The target is a gamma-glutamylcyclotransferase family protein from Echinicola.

Target sequence: MNLVFVYGTLLKETTHAIPKLFHQKSVFVTEAFTYGKLFQVSYYPGLVLTPPSLDKVYGQVFRISEIEKVLLALDKYEEAGPSFPYPQEYKRTMITVYDLQSSEPMKCWAYLYNLPTENLEQIVTGKFTQR

Starting binder sequence: MKEYRELTDEEKEELAEELEEEIDEAEESGEISEEDIEEMKYQLRMVREAVHRRGSYPLYRFLRWLRDNFGDVFDDVIDKYLR

Backbone model:
């Protein structure tokens, strides 16, 4: 599947190589949510999935025209994968998200937070706002 | 070993101050856009607030972002802390 769910800082960085490549190769599909909790890690957030509950994380789905090239760039940007230093904050995972209006399920790539969250503040709205 | 070392509280503060100075110098040079300078200042402020409870990972992520997007400008500080 060539869909990516974005809930964090990638939406705002259009002037840099990795965000620029994502922007150039992506077409907005829909607003969506997944069941999970959103945490304020620092200036950037982290998504952890939960079973269906009242906790939802909101974001946007994009279709990617060069999925393999873009995922390589995103993996480098997130340092997700076995070639990157430990501990790794994010893991690229295929997840189910739901269209915000229709609730239709979609399989999307997403970068899930991969470190402990017990000392992080939850963004209870499930919506990341930068600045 | 593929591992970031945990910095002491003193090292974290020294790095943050060094980054603040480097960002100010980059701002004065005019070679980096005002939008990017504002983003750097925002990210560093958020990182400084985070490191006392989350360890050094936010600083390393910020350094990687500088390296990958502005590497030659911040080489001195990046070479001290990244491989």
């Amino acid at each position: 599947m060539n869909l990516v769910f974005v809930y964090g800082t990638l939406l705002k960085e259009t002037t840099h190589a990795i965000p620029k490549l994502f922007h150039q190769k992506s077409v907005f599909v829909t607003e969506a949510f997944t069941y999970g909790k959103l945490f304020q890690v620092s200036y950037y957030p982290g998504l952890v999935l939960t079973p269906p509950s009242l906790d939802k994380v909101y974001g946007q789905v994009f279709r990617i025209s060069e999925i393999e090239k873009v995922l390589l760039a995103l993996d480098k940007y997130e340092e997700a994968g076995p070639s990157f230093p430990y501990p790794q904050e994010y893991k690229r995972t295929m997840i189910t998200v739901y269209d915000l209006q229709s609730s239709e399920p979609m399989k999307c790539w997403a970068y899930l937070y991969n470190l402990p969250t017990e000392n992080l503040e939850q963004i209870v709205t499930g919506k990341f706002t930068q600045r | 070993m593929k591992e970031y070392r945990e910095l002491t509280d003193e090292e974290k503060e020294e790095l943050a101050e060094e980054l603040e100075e480097e960002i100010d110098e980059a701002e004065e040079s005019g070679e980096i856009s005002e939008e990017d300078i504002e983003e750097m200042k925002y990210q560093l402020r958020m990182v400084r607030e985070a490191v006392h409870r989350r360890g050094s990972y936010p600083l390393y992520r910020f350094l990687r972002w500088l390296r990958d997007n502005f590497g030659d400008v911040f080489d001195d500080v990046i070479d001290k802390y990244l491989r």

All structures and changes in binding described here are computational predictions, and none has been measured experimentally.

The first variant combines R53F, R61H and R64H. In the starting binder, R53 grazes target N119, R61 lies against target Y44 and forms salt bridges with E78 and E89, and R64 pairs with target E79. Predicted affinity decreases, and the variant cannot be placed reliably. Histidine is shorter than arginine and mostly uncharged, so weaker pairing with the glutamates is a likely cause, although the changes are not separated.

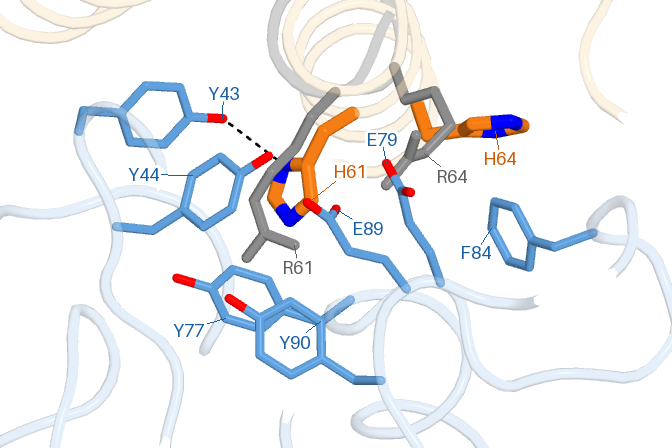
R61H and R64H near target Y44, E79 and E89, with old side chains gray, new ones orange and target residues blue. Here and below, any dashes link polar atoms that lie close in one sampled model; the text counts only contacts that most of the models share.

W65T replaces a helix 3 tryptophan that rests on target H16. The change is predicted to be harmful and leaves the binding geometry uncertain. A small, branched threonine probably cannot cover the histidine as an aromatic ring does, and it is also less suited to a helix.

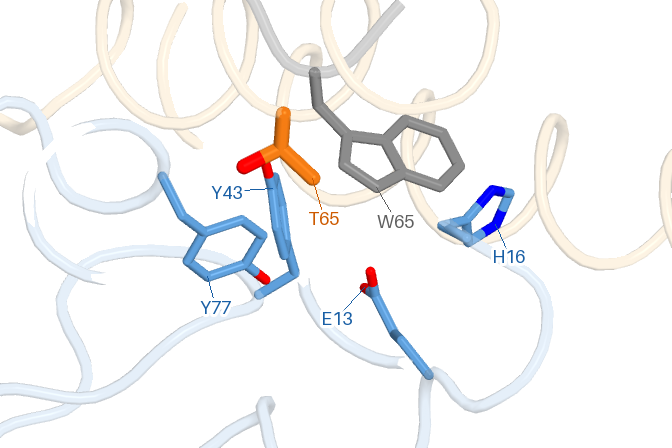
W65T, overlaid on the earlier pose, near target E13, H16 and Y77.

Y4M, Y42F and Q43Y are made together. Binder Y4 hydrogen-bonds to target E79 and the Y86 backbone and touches P85. In helix 2, binder Y42 contacts target Y43 and R131, while Q43 hydrogen-bonds to that same tyrosine. Predicted affinity falls, with no dependable model of the complex. All three changes remove or displace polar groups, but their individual effects are unresolved.

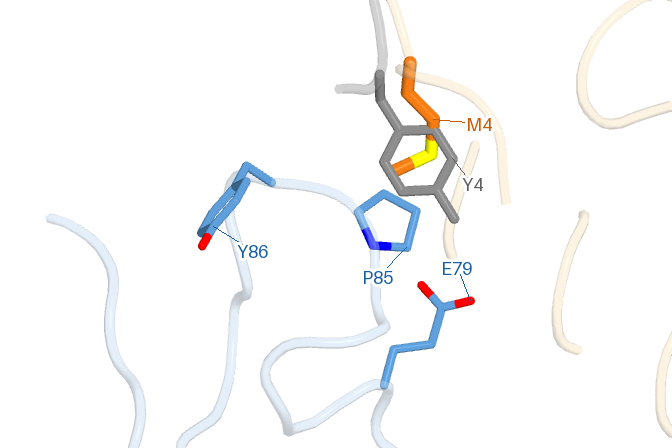
Y4M, overlaid on the earlier pose, near target E79, P85 and Y86.

Y57R exchanges a helix 3 tyrosine that lies against target P87 and L115. It is predicted to be roughly harmless, but the starting design remains the parent sequence. Because the arginine variant has no reliable placement, this is only weak evidence that the ring is dispensable.

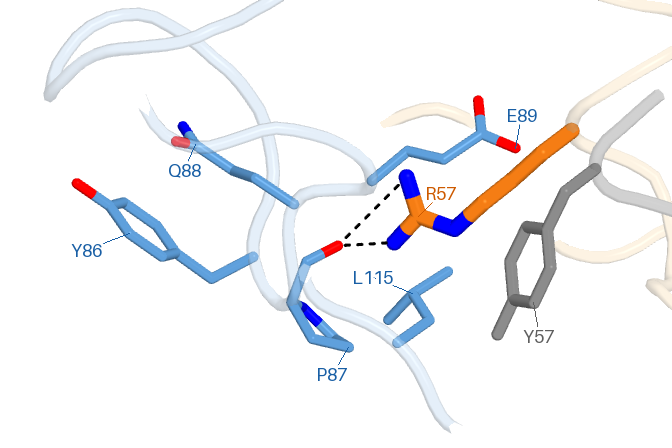
Y57R near target P87, E89 and L115.

R61A removes most of the side chain that meets target Y44, E78 and E89. Predicted affinity decreases, and the binding mode becomes unclear. Alanine offers neither a charge for the glutamates nor a long stem to lay against the tyrosine, which probably explains the loss.

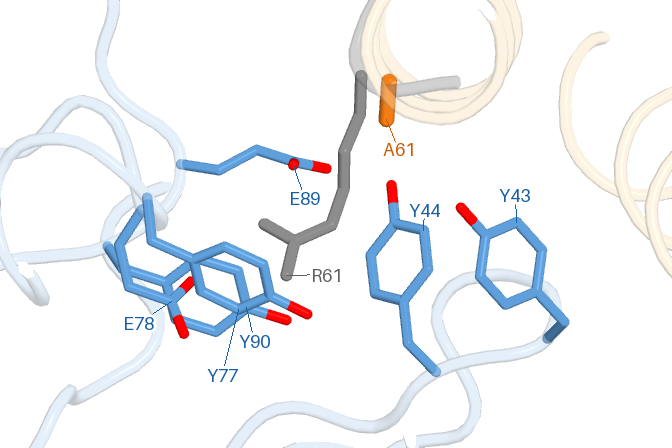
R61A near target Y44, E78 and E89.

R61Q puts a neutral, polar side chain in place of the same arginine, facing target Y44, E78 and E89. This too is predicted to be harmful, again without a trustworthy pose. Together with the alanine and histidine variants, it suggests that this acidic patch needs arginine's charge and reach, and that hydrogen bonding alone falls short.

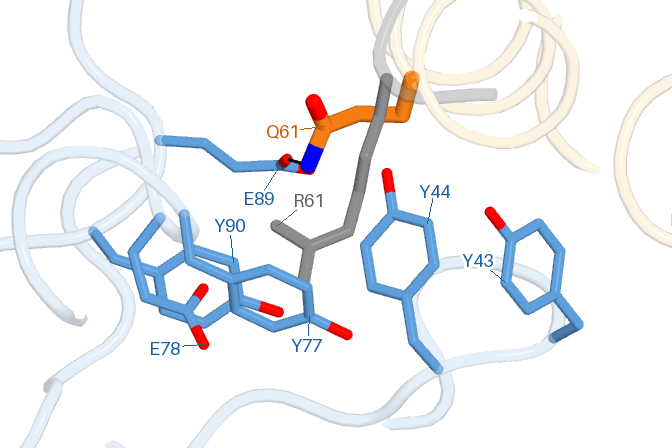
Q61 from the R61Q change near target Y44, E78 and E89.

R53K and F62M alter an arginine at the edge of target N119 and a helix 3 phenylalanine set against target Y43. Predicted affinity increases, and both changes enter the parent sequence. Binder K53 still only skims N119, while M62 makes a backbone hydrogen bond to target Y43. Binder A50 loosens from target S42, and R61 loses its salt bridge to target E89. Flexible methionine may let the helix settle better around the tyrosine, although neither change is tested alone.

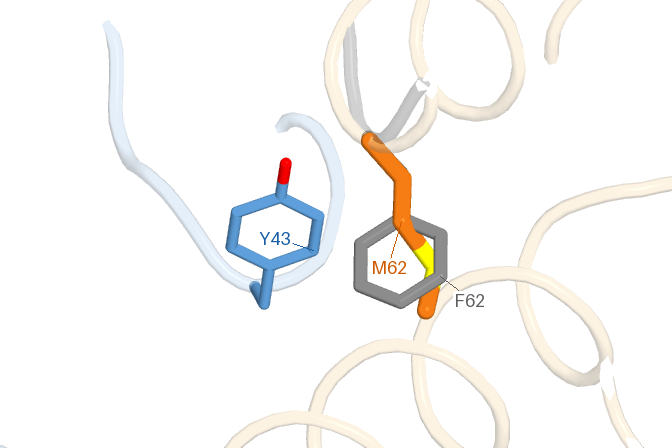
F62M beside target Y43.

A50S adds a hydroxyl to a helix 2 residue that now makes only slight contact with target V41 and S42. Predicted affinity rises sharply, and the change is carried forward. Binder S50 sits against target S42 and hydrogen-bonds to it, suggesting that serine supplies a polar partner while remaining small enough to fit. Elsewhere, binder M1 reaches target Y86 and R54 bonds to the target P116 backbone, while Y4 lets go of target E79 and P85.

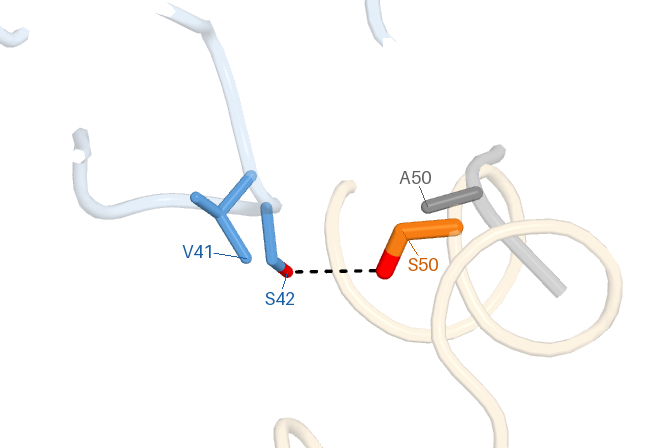
A50S beside target V41 and S42.

W65F places a smaller aromatic ring where the tryptophan covers target H16. The change is predicted to be harmless, though it brings no clear gain and is not retained. Phenylalanine keeps the histidine contact. Binder R64 gains a hydrogen bond to the target Y77 backbone, but F70 leaves target H16 and R45 approaches the like-charged target R131. Set beside W65T, the result suggests that a broad ring matters more here than tryptophan itself.

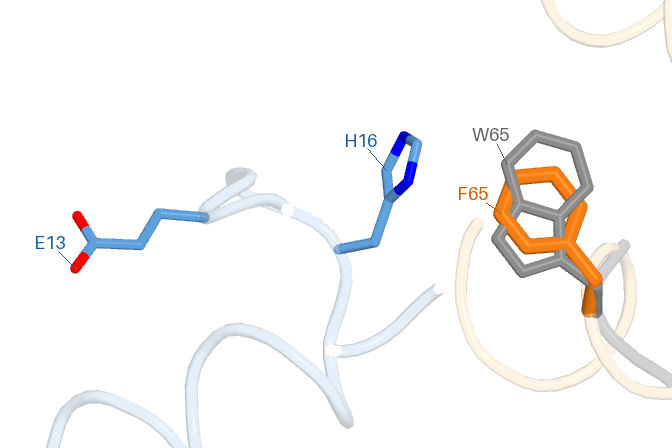
W65F near target E13 and H16.

The next variant carries E3Q, Y42I and F70M. Binder E3 brushes target P85 and Y86, Y42 leans on target Y43, and the loop residue F70 meets target H16. Predicted affinity drops steeply, and no reliable complex emerges. Losing two rings that face target aromatics could be responsible, but a contribution from E3Q cannot be excluded.

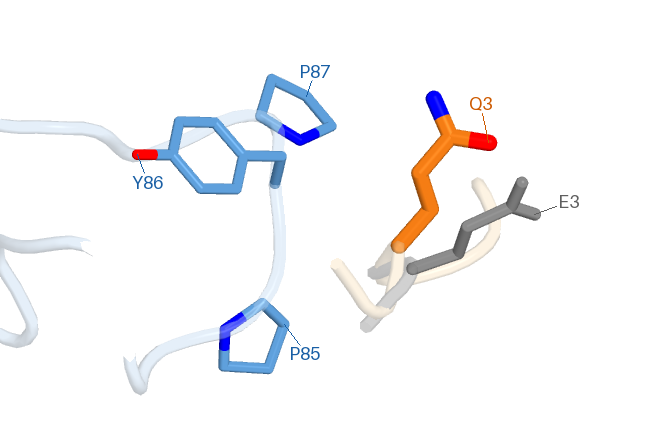
E3Q near target P85, Y86 and P87.

K2W and Y4I modify the binder's N-terminal loop, where K2 touches target P85, Y4 touches target P87, and both form backbone hydrogen bonds with target Y86. The pair is predicted to be harmful. Binder W2 keeps its backbone bond but loses the proline contact, while I4 loses its bond and shifts to target P85. The new side chains may disturb the alignment of the two loops.

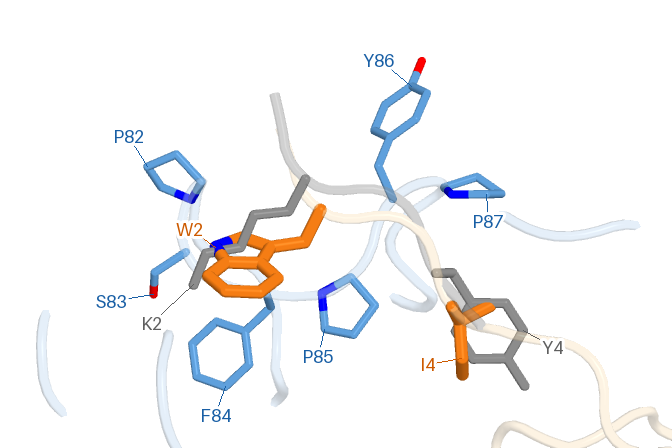
K2W and Y4I along the target loop from P82 to P87.

R54Y and R64L replace two arginines. Binder R54 lies among target V41, Y113, L115 and L120 and hydrogen-bonds to Y113 and the P116 backbone, while R64 forms a salt bridge with target E79. There is a large decrease in predicted affinity, and the pose is uncertain. Leucine cannot pair with glutamate, and a rigid tyrosine may fit poorly at position 54, so either change could be responsible.

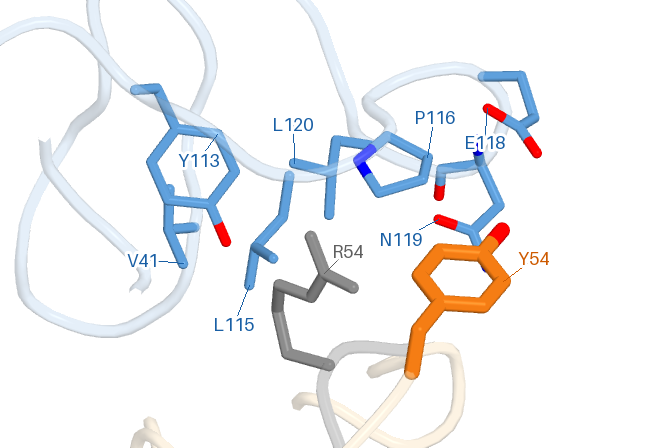
R54Y, overlaid on the earlier pose, near target V41, Y113, L115 and L120.

K2V, R54K and R61S affect the lysine beside target P85 and Y86, the arginine by target Y113 and L120, and the arginine now contacting target Y43, Y44 and E78. The combination is predicted to be very harmful and yields no dependable structure. The earlier results at position 61 make R61S a likely contributor, leaving the effects of the other two changes unknown.

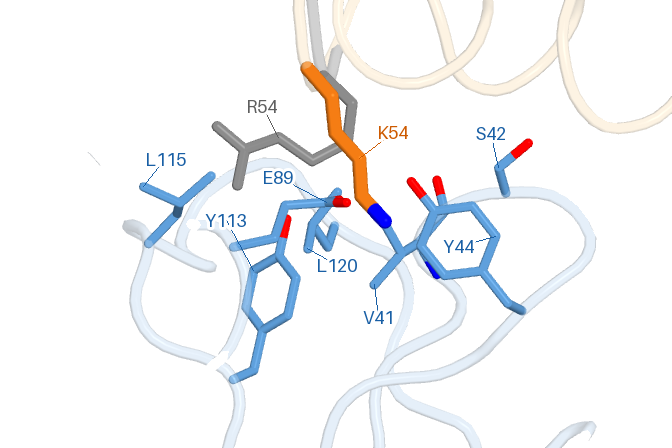
R54K, overlaid on the earlier pose, near target V41, Y113, L115 and L120.

Q43M swaps the glutamine lying against target Y43 for a nonpolar side chain of similar length. Predicted affinity is essentially unchanged, and the parent sequence stays as it is. Methionine keeps the tyrosine contact, so an amide appears unnecessary here. Elsewhere, binder K2 loses its backbone bond to target Y86, and F70 moves off target H16.

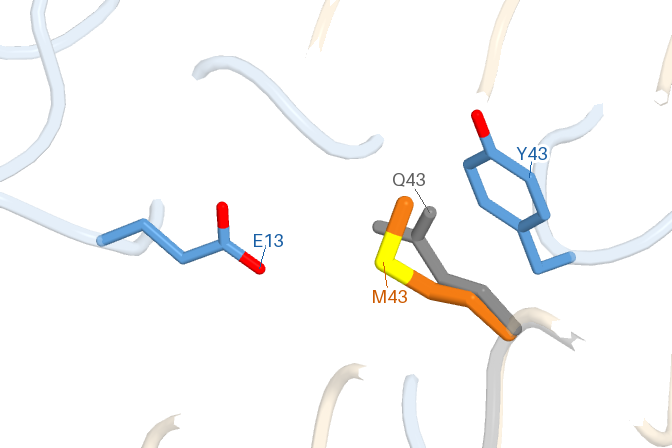
Q43M near target E13 and Y43.

E38K reverses the charge of a helix 2 residue that only just reaches target R131. Predicted affinity decreases greatly. The lysine finds no stable partner on the target, and binder W65 loses contact with target H16. Repulsion from R131 is a plausible cause, since charges can interact even without close contact.

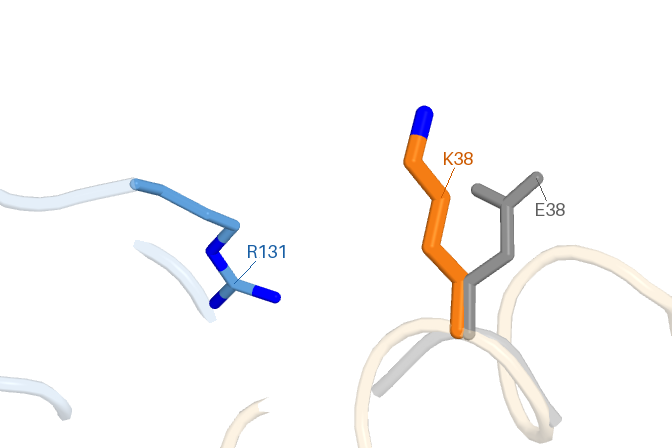
E38K near target R131.

Q43Y, this time alone, replaces the glutamine against target Y43. It is predicted to be strongly harmful, and the binder can no longer be positioned with confidence. Since glutamine and methionine are both tolerated, the site probably accepts a slender, flexible side chain but lacks room for a rigid ring.

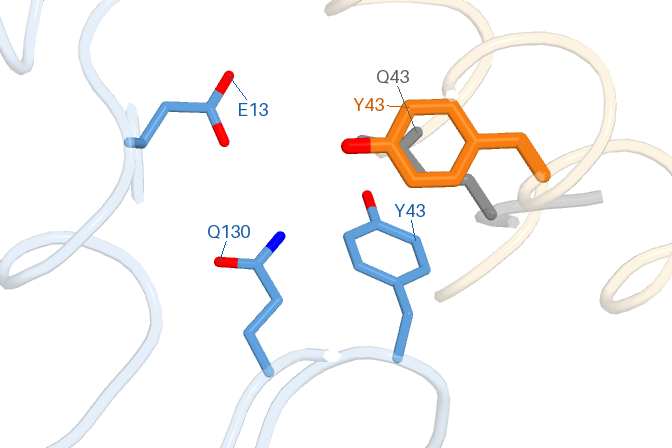
Q43Y near target E13, Y43 and Q130.

E3N shortens and neutralizes the loop residue that lightly touches target P85 and Y86. Predicted affinity declines, although asparagine makes the same marginal contacts. Binder Y4 regains target E79 and P85, but the hydrogen bonds from binder S50 to target S42 and from binder D36 to target H16 disappear. Binder P58 also leaves target Y44, and R45 nears target R131. The local contacts do not explain these distant shifts.

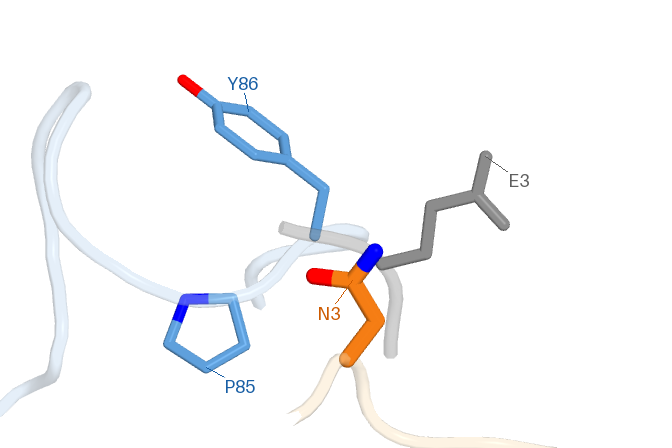
E3N near target P85 and Y86.

Y42W, Q43M and R54A are combined in helix 2. Binder Y42 and Q43 both rest on target Y43, while R54 contacts target V41, Y113, L115, P116 and L120. The set is predicted to be helpful and becomes the parent sequence. Binder W42 spans target Y43 and R131, M43 keeps its tyrosine contact, and A54 only grazes its surroundings. Binder R61 recovers the salt bridge to target E89 and reaches Y90, whereas M1 and K2 lose interactions with target Y86. As Q43M alone makes little difference, the gain may come from the broader ring at 42, the freed space at 54, or the combination.

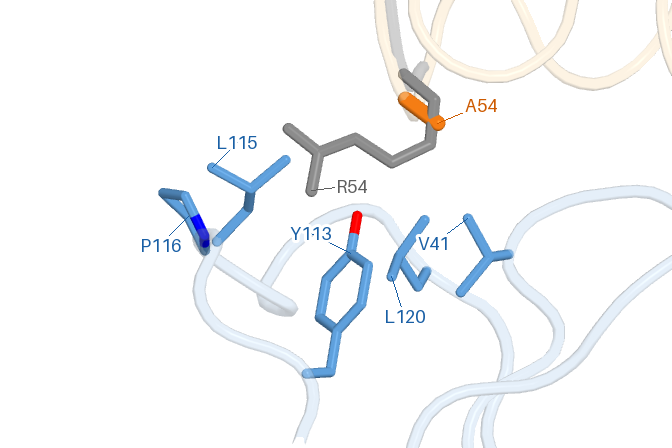
R54A near target V41, Y113, L115, P116 and L120.

K53T and A54M change neighbors with only faint contacts, K53 with target N119 and L120, and A54 with target V41, Y113 and L120. Predicted affinity falls markedly, so neither is kept. Binder T53 skims target N119, and M54 fits against target V41, L115 and L120. Binder Y4 shifts from target P87 to P85 and E38 gains a backbone bond to target R131, but P58 loses target Y44 and R61 loses target Y43. Filling this hydrophobic patch may come at the expense of central contacts, or threonine may weaken the helix.

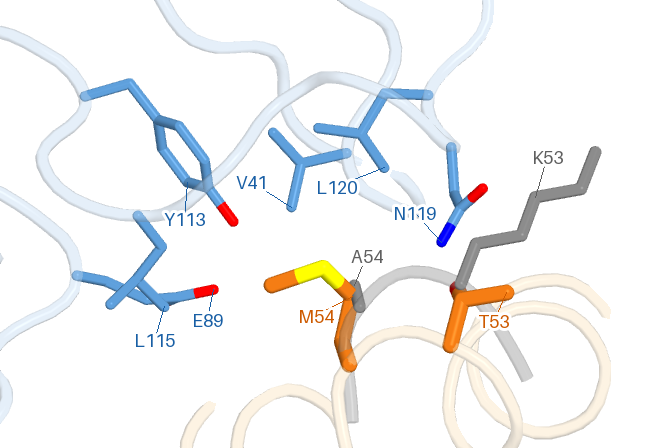
K53T and A54M near target V41, L115, N119 and L120.

The best design overall carries Y42W, Q43M, A50S, R53K, R54A and F62M. Its interface is modelled with confidence, and its predicted affinity is far higher than that of the starting binder.

Final binder sequence: MKEYRELTDEEKEELAEELEEEIDEAEESGEISEEDIEEMKWMLRMVRESVHKAGSYPLYRMLRWLRDNFGDVFDDVIDKYLR

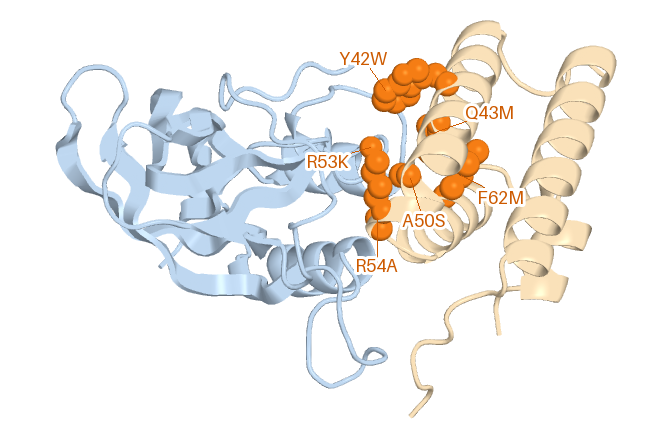
The final complex, with the target pale blue, the binder pale orange and side chains that differ from the start shown as orange spheres.

The predictions favor a binder whose helices 2 and 3 close around target S42, Y43 and Y44. The clearest single gain comes from serine at binder position 50, which hydrogen-bonds to target S42. Target Y43 is surrounded by binder W42, M43, M46, V47 and M62, with a flexible side chain preferred at 43 and, less certainly, an aromatic at 42. Arginine is favored at 61 for target E78 and E89, and probably at 64 for target E79. An aromatic ring at 65 covers target H16, while glutamates at 38 and 39 suit the basic region around target R131. Binder Y4 and Y57 contact target P87, though the need for these rings is less well established.

The predictions argue against neutral replacements at binder position 61, threonine at 65, tyrosine at 43, lysine at 38 and asparagine at 3. Alanine suffices at 54 in the final sequence, and adding hydrophobic contact there does not guarantee higher predicted affinity.